An arginine on a helix of the target, a bacterial HTH LysR-type domain-containing protein, lies between the two chains of an antibody Fv. Every verdict on binding here, like every structure, comes from computation rather than experiment.

Target: MLTKRGVAVIGEREARLLDAVDRVRSIKDAAAEAGISYRTAWSAIQQMEQALGRPMVVSRAGGPGGGATTLTDECRRLLASYQDLRRRLEEILAGAWDTSEATAQAGD

Starting design: VH: DVQLQESGPSLVKPSQTLSLTCSVTGDSITIAFWSWIRKFPGNRLEYMGYVDDDGDTTYNPSLKSRISITRDTSKNQYYLDLNSVTTEDTATYYCANKPEEYWGQGTLVTVSA VL: DIVLTQSPATLSVTPGNSVSLSCRASQSIGNNLHWYQQKSHESPRLLIKFASTLMSGIPSRFSGSGSGTDFTLSINSVETEDFGMYFCQQGLTDLVTFGGGTKLEIK

Backbone model:
Amino acid sequence: MLTKRGVAVIGEREARLLDAVDRVRSIKDAAAEAGISYRTAWSAIQQMEQALGRPMVVSRAGGPGGGATTLTDECRRLLASYQDLRRRLEEILAGAWDTSEATAQAGD
Amino acid sequence: DVQLQESGPSLVKPSQTLSLTCSVTGDSITIAFWSWIRKFPGNRLEYMGYVDDDGDTTYNPSLKSRISITRDTSKNQYYLDLNSVTTEDTATYYCANKPEEYWGQGTLVTVSA
Amino acid sequence: DIVLTQSPATLSVTPGNSVSLSCRASQSIGNNLHWYQQKSHESPRLLIKFASTLMSGIPSRFSGSGSGTDFTLSINSVETEDFGMYFCQQGLTDLVTFGGGTKLEIK
């Protein structure tokens, strides 16, 4: 069973890929930025769509120079949720580190 | 439903160009990318190349000097041309997409004098 | 080139028993390994994508596992319609390669 927050579906690699697609409006160019083949990037997006049961990108056929790809509103919300969750986890880990260090220094 | 159908000659003479057509229904060939794959006698599969949504092609380096993949978006068809064939090019040729989730039925092409 | 080595070449099994098919990559490919079934006179059929994701319409007795270089396709309780050829494929880079196949046949 997959969660609605996207944590089970989206990890750091997926989030970076989706962010790149949003900036460059092309899965192919986003793949190049990520150092992976277009096939791999495209298949990863399809796998995420299958897991969620919802579209994550909209691709439009273009004339000379190719089409454009944009994220769906749902995908943008999921990406934002992932980024917020990661930020909160970093805060928790920073707090846990400080607490652990403080406890060790107290020597109890 | 996406359906792919290969068509073309079943017999080609050595040194000629092997030309095949993939007719696609149920989806547009301007989205994602579209591949040619062949299966030799003895069950060896070889990926030949693809044309992407921009019309750019990527080819297997072993075929790069001989292969051309093109498309006609108005007919929703894409094509394979393989130049200067030999008997070693005898194989079953498949078109496929998304990538390789949907396959055509395959067409056997024999290269023989 | 990324070489995929499948073993065994032939696997004989009585229906009802379970089997595992191996695919090894010559270098790490992460989870970029896909499994196909091909029966006589049919086109290949995608079973599993990205090592472990079962495609829609594929029976749940099929499963995949592994990452990096070692991958396994498992079939629990083989049925008569499962006999045929199985191929692994990788597409990490634009040079896509296939394994040599495993023939699953009735004992």
């Amino acid at each position: 069973m997959l969660t609605k927050r996207g944590v089970a579906v989206i990890g750091e690699r997926e989030a970076r890929l989706l962010d790149a697609v949003d900036r460059v409006r092309s899965i192919k160019d986003a793949a190049a930025e990520a150092g992976i083949s277009y096939r791999t990037a495209w298949s990863a997006i399809q796998q995420m769509e299958q897991a969620l049961g919802r579209p994550m990108v909209v691709s439009r056929a273009g004339g000379p120079g190719g089409g454009a790809t944009t994220l769906t509103d749902e995908c943008r919300r999921l990406l934002a949720s992932y980024q917020d969750l990661r930020r909160r986890l970093e805060e928790i880990l920073a707090g846990a580190w400080d607490t652990s260090e403080a406890t060790a220094q107290a020597g109890d | 439903d996406v359906q792919l159908q290969e068509s073309g000659p079943s017999l080609v003479k050595p040194s000629q160009t092997l030309s095949l057509t993939c007719s696609v229904t149920g989806d547009s060939i301007t989205i994602a990318f579209w591949s040619w794959i062949r299966k030799f006698p003895g069950n060896r599969l070889e990926y030949m190349g693809y044309v992407d949504d921009d019309g750019d092609t990527t080819y297997n380096p072993s075929l790069k000097s001989r292969i051309s993949i093109t498309r006609d978006t108005s007919k929703n068809q894409y094509y394979l041309d393989l130049n200067s064939v030999t008997t070693e090019d005898t194989a079953t040729y498949y078109c496929a997409n998304k990538p390789e989730e949907y396959w055509g039925q395959g067409t056997l092409v024999t290269v023989s004098a | 080139d990324i070489v995929l080595t499948q073993s065994p070449a032939t696997l004989s099994v009585t229906p009802g028993n379970s089997v595992s098919l191996s695919c090894r990559a010559s270098q790490s490919i992460g989870n970029n390994l896909h499994w196909y079934q091909q029966k006589s006179h049919e086109s290949p059929r995608l079973l599993i994508k990205f090592a472990s994701t079962l495609m829609s319409g594929i029976p749940s007795r099929f499963s995949g596992s592994g990452s990096g270089t070692d991958f396994t396709l498992s079939i629990n309780s083989v049925e008569t319609e499962d006999f045929g050829m199985y191929f692994c494929q990788q597409g990490l880079t634009d040079l896509v390669t296939f394994g040599g196949g495993t023939k699953l046949e009735i004992k």

Numbering runs sequentially along each chain; binder residues are marked VH or VL, and all others are the target's. The arginine, R39, starts out paired with VH E100 and surrounded by VH F33, VH Y50, VH P99 and VL V96. Each candidate is built on the baseline, the best design so far.

VL L92 makes backbone hydrogen bonds to S37 and T40. In the model, does VL L92→T tighten or loosen the complex? It loosens it, and the swap is dropped. No reliable pose emerges, but a β-branched threonine may disturb the loop shape behind those bonds.

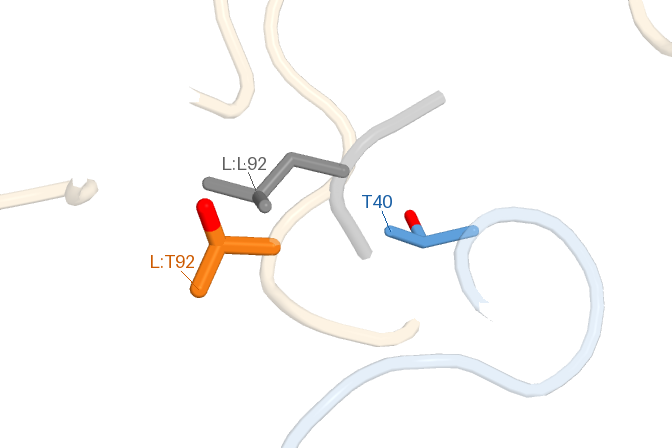
VL L92→T beside T40, with the old side chain gray, the new one orange and the target blue. Dashes in these pictures mark polar contacts in a single prediction; a bond that most other predictions lack is treated as absent in the text.

VL F50 rests against S43, A44 and Q47. True or false: VL F50→V would boost predicted affinity. False; it goes down, and phenylalanine stays. The variant's placement is uncertain, though valine is probably too short to cover that stretch of helix.

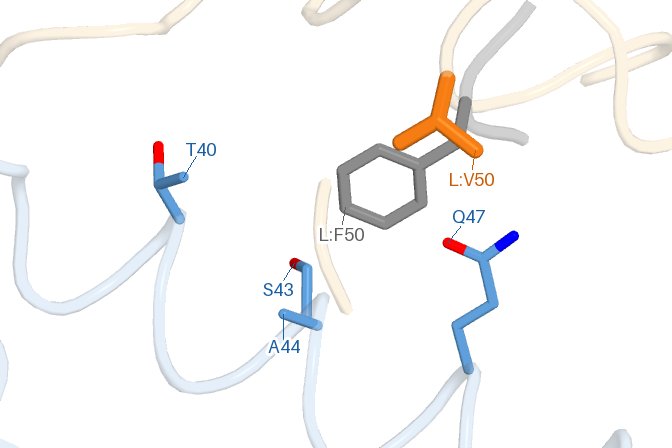
VL F50→V with T40, S43, A44 and Q47.

VL M55 only grazes Q50, and VL Q89 grazes R39. Is VL M55→A/Q89→E a poorer predicted binder than the baseline? No, it is a better one, and both swaps carry forward. VL A55 has no lasting contact, while VL E89 forms a salt bridge with R39 and VL T53 now packs against Q47. A second carboxylate on the arginine is a plausible cause, although neither swap is tested alone.

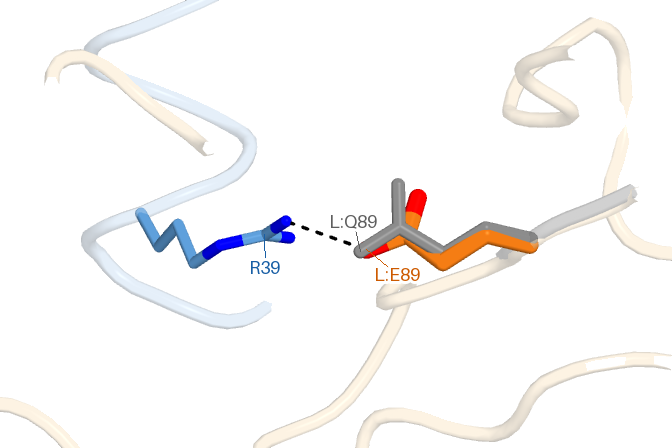
VL Q89→E at R39, with the old binder laid onto the new pose.

VH P99 nestles against R39, W42 and S43. Does VH P99→Q leave the target more firmly bound in the model? No, less firmly, so the baseline stands. Glutamine hydrogen-bonds to S43, which in these surroundings apparently does not repay the loss of proline's packing.

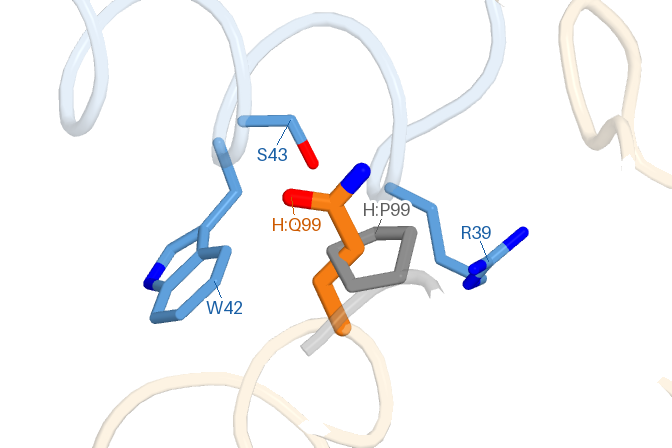
VH P99→Q with R39, W42 and S43.

VH Y50 lies against R39, and VH D52 pairs with K28 while touching Y38. VL N31 brushes R13 and E14, and VL T93 brushes G35 and S37. Does VH Y50→W/D52→T with VL N31→D/T93→H hold the target more tightly? Seemingly not; its predicted grip loosens greatly, and it is discarded. With four swaps and no dependable pose, the cause stays open.

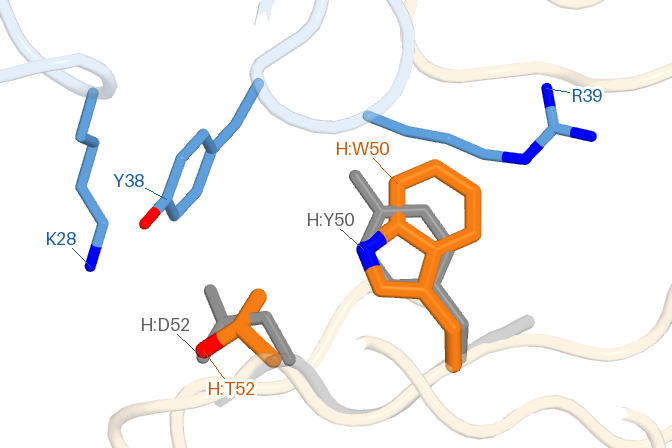
VH Y50→W/D52→T with K28, Y38 and R39.

In the current baseline, VL L92 packs against I36 and shares a backbone-to-backbone hydrogen bond with S37. Is VL L92→S predicted to be worse at binding? Yes, far worse, and leucine stays. Serine merely skims T40, and VL T53 stops packing against Q47. As with threonine, a small polar side chain may fail to seat this loop.

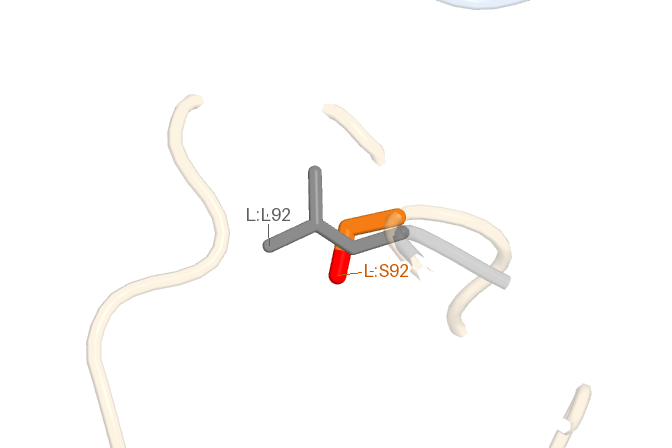
VL L92→S, with the old binder laid onto the new pose.

VH D52 meets K28 and Y38, while VH E100 forms a salt bridge with R39. Does VH D52→W/E100→Q tighten or loosen the modelled complex? It loosens it sharply, and neither swap is kept. The model finds no settled arrangement. Removing two charge pairs could be responsible, as could tryptophan's bulk.

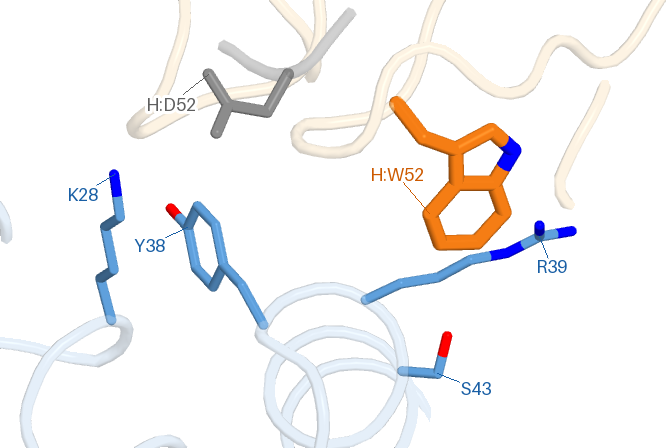
VH D52→W with K28, Y38, R39 and S43.

VL T53 both packs against Q47 and hydrogen-bonds to it. True or false: VL T53→S would raise computed affinity. True, it goes up, and this becomes the baseline. Serine keeps the hydrogen bond, and VL K49 gains one to Q47 too. Removing threonine's methyl group may give that glutamine room to meet both partners.

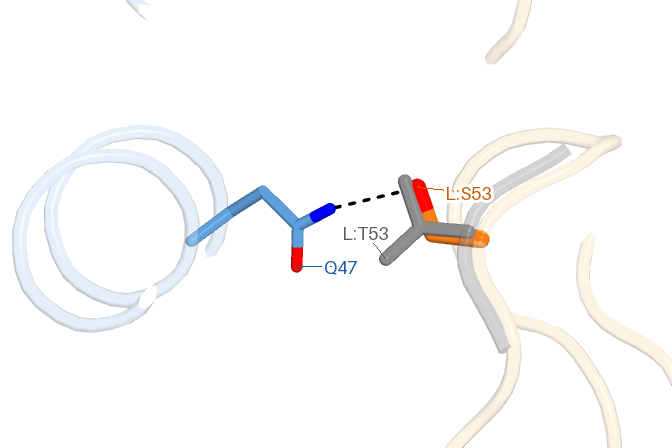
VL T53→S beside Q47.

VL G91 makes backbone hydrogen bonds to S37 and T40, and VL D94 just reaches S37. Is VL G91→D/D94→T expected to be a poorer binder? Yes, much poorer, and it is set aside. VL D91 forms a salt bridge with R39 and keeps the bond to T40 but not S37, which VL T94 only grazes. Elsewhere, VH P99 loses S43, VL K49 loses Q47 and VL F50 loses A44. A side chain in place of glycine may unsettle more than its charge repays.

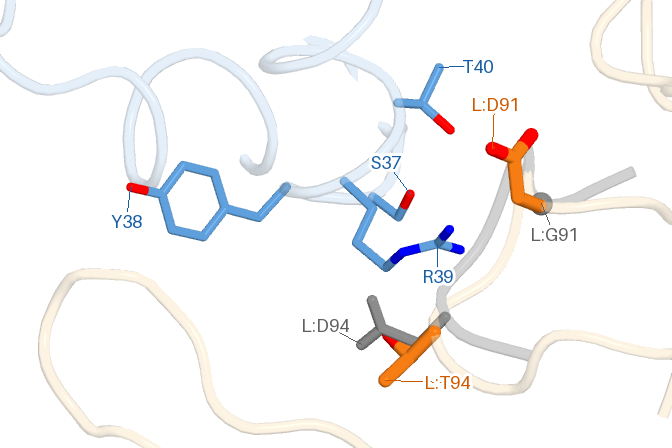
VL G91→D/D94→T with S37, Y38, R39 and T40.

VL D94 sits at the fringe of S37, and VL V96 leans on R39. Does VL D94→N/V96→D leave the target more firmly bound? No, far less firmly by prediction, so the baseline is unchanged. The new contacts cannot be trusted. Perhaps R39, already paired with two carboxylates, is better served by valine's nonpolar surface than by a third.

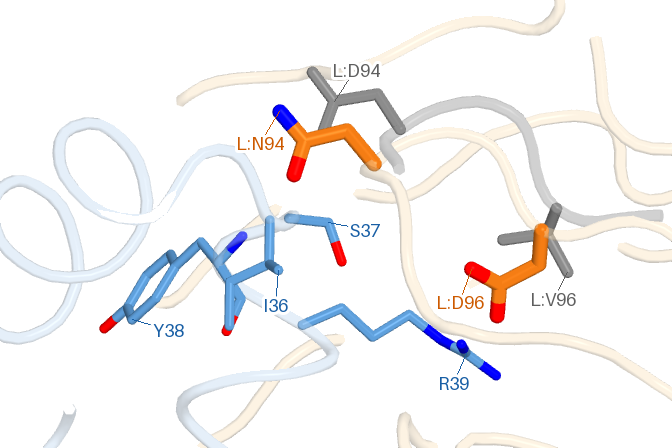
VL D94→N/V96→D laid onto the earlier design's pose, with I36, S37, Y38 and R39.

VH F33 spans Y38, R39 and W42, and VH E100 pairs with R39. VL N31 skims R13, and VL G91 has its backbone bonds to S37 and T40. Does VH F33→W/E100→D with VL N31→Q/G91→S hold on more tightly? Seemingly not; the modelled grip is much weaker, and all four swaps are dropped. No clear pose explains why, though a larger ring and a shorter acid could fit poorly around R39.

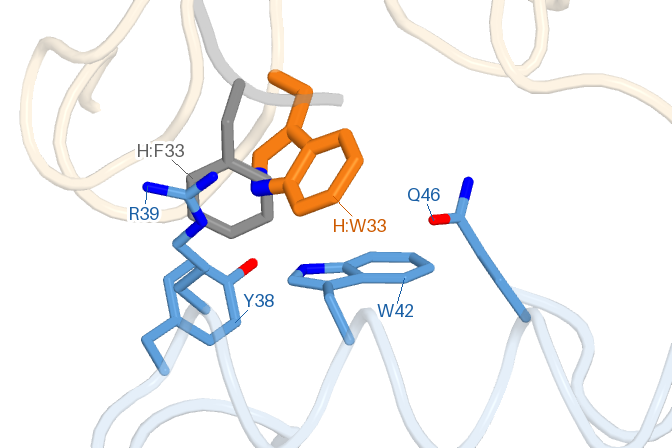
VH F33→W with Y38, R39, W42 and Q46.

VH D52 contacts K28 and Y38, and VL L92 contacts I36 and S37. VL G30 lightly touches R13, as VL T93 does G35 and S37. Is VH D52→Y with VL G30→D/L92→P/T93→N worse at binding in the model? Yes, far worse, and it goes no further. It cannot be placed with confidence. Proline, which constrains the backbone and lacks an amide hydrogen, is one suspect among four.

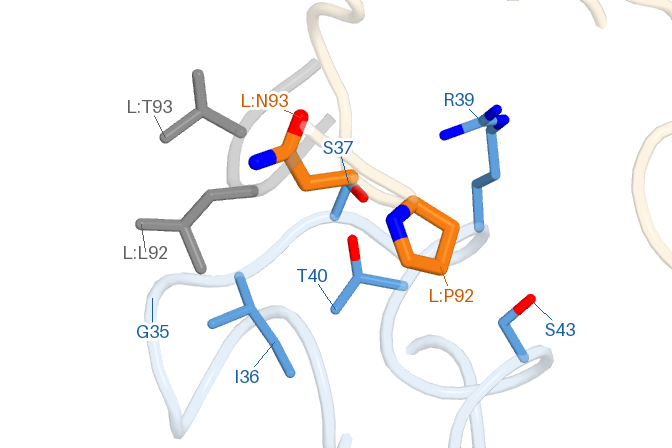
VL L92→P/T93→N laid onto the earlier design's pose, near G35, I36, S37 and T40.

VH A32 touches W42, and VH F33 covers Y38, R39 and W42. VH D52 meets K28 and Y38, while VH P99 meets R39, W42 and S43. Does VH A32→N/F33→Q/D52→V/P99→Q tighten or loosen the computed complex? It tightens it, giving a new baseline.

The pose shifts. VH N32 packs against W42 and hydrogen-bonds to it, VH V52 rests on Y38, and VH Q33 only brushes Y38 and R39. VH Q99 lies along R39 and hydrogen-bonds to Q46. VH S28 gains contact with A61 and VH T30 with G62, while VH Y50 leaves R39 and VL K49 loses bonds to Q47 and Q50. Since VH P99→Q alone lowers predicted affinity, its value probably depends on its neighbours and the pose; no single swap can be credited.

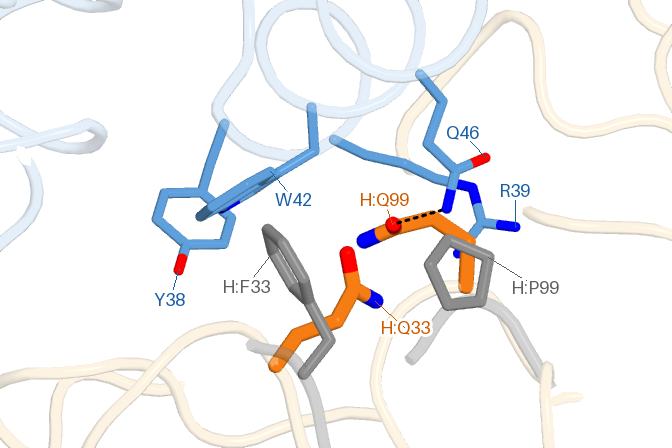
VH F33→Q/P99→Q with Y38, R39, W42 and Q46, the old binder laid onto the new pose.

VH K98 now has no consistent contact with the target. True or false: VH K98→D would boost predicted affinity. False; it falls steeply, and lysine stays. Aspartate hydrogen-bonds to W42, but VH N32 loses its own bond there, and the packing of VH D53 on Y38 and VH Q99 on R39 disappears. Reversing the charge may rearrange the neighbouring loops.

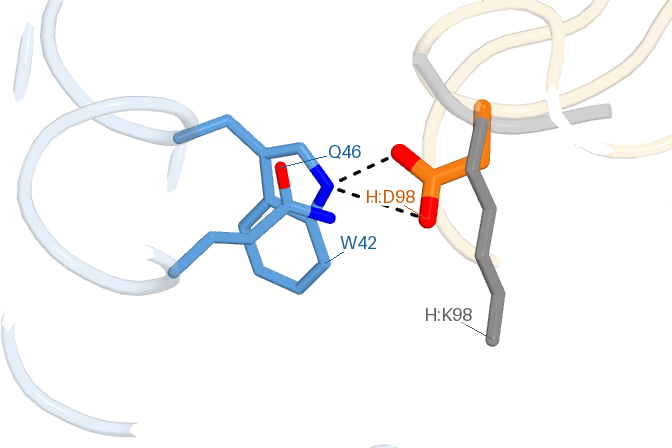
VH K98→D with W42 and Q46.

VH D56 packs against K28 and forms a salt bridge with it, while VL G91 now only grazes R39 and S43. Is VH D56→N with VL G91→E a poorer predicted binder? Yes, much poorer, and the baseline holds. VH N56 still touches K28 but without the charge pair. VL E91 packs against S37 and R39, with a backbone hydrogen bond to the first and a salt bridge to the second. The pose moves, adding VH contacts with W42, Y38 and S59 but parting VH S28 from A61 and VH T30 from G62. The losses apparently outweigh the gains, and either swap could be responsible.

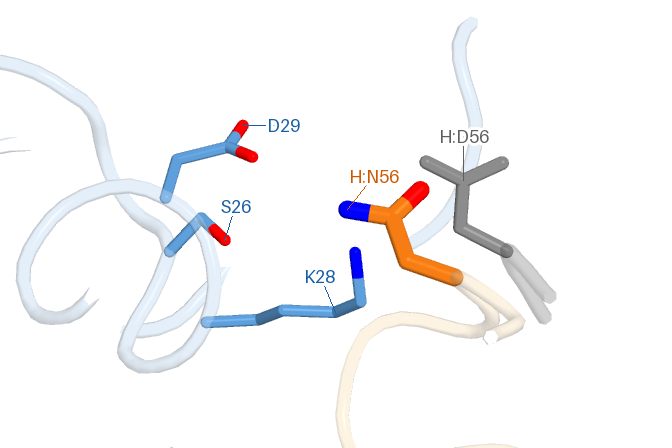
VH D56→N with S26, K28 and D29, the old binder laid onto the new pose.

The best design carries VH A32→N/F33→Q/D52→V/P99→Q and VL T53→S/M55→A/Q89→E. It is predicted to bind far better than the start, with moderate confidence in its interface.

Final design: VH: DVQLQESGPSLVKPSQTLSLTCSVTGDSITINQWSWIRKFPGNRLEYMGYVVDDGDTTYNPSLKSRISITRDTSKNQYYLDLNSVTTEDTATYYCANKQEEYWGQGTLVTVSA VL: DIVLTQSPATLSVTPGNSVSLSCRASQSIGNNLHWYQQKSHESPRLLIKFASSLASGIPSRFSGSGSGTDFTLSINSVETEDFGMYFCEQGLTDLVTFGGGTKLEIK

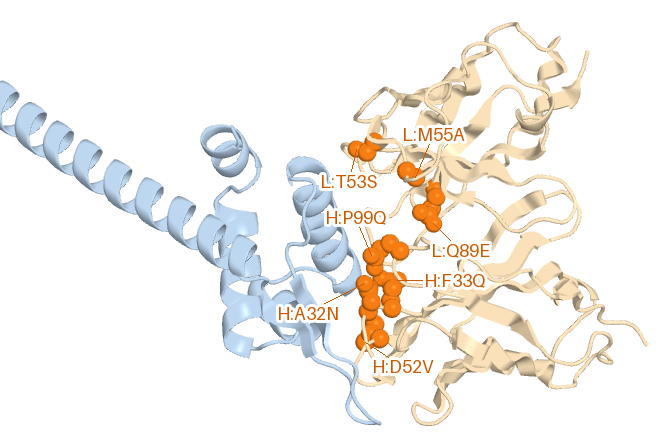
The final complex, with the target pale blue, the binder pale orange and changed side chains as orange spheres.

The predictions favor acids at VH 100 and VL 89 to pair with R39, with VL V96 and VH Q99 packed alongside, and acids at VH 54 and VH 56 for K28. Y38 takes a compact valine at VH 52 and a hydrogen bond from VH D53, while W42 takes an amide at VH 32; the four VH swaps are supported only as a set. VH S28, VH T30, VH I31 and the framework's VH R71 and VH T73 engage the glycine-rich stretch from S59 to G67.

On VL, the models prefer an aromatic ring at 50, serine at 53 and leucine at 92. They argue against small polar residues at VL 92 and aspartate at VH 98. Glycine is the safer choice at VL 91: every candidate replacing it, always alongside other swaps, has far weaker predicted binding, even when it adds a salt bridge to R39.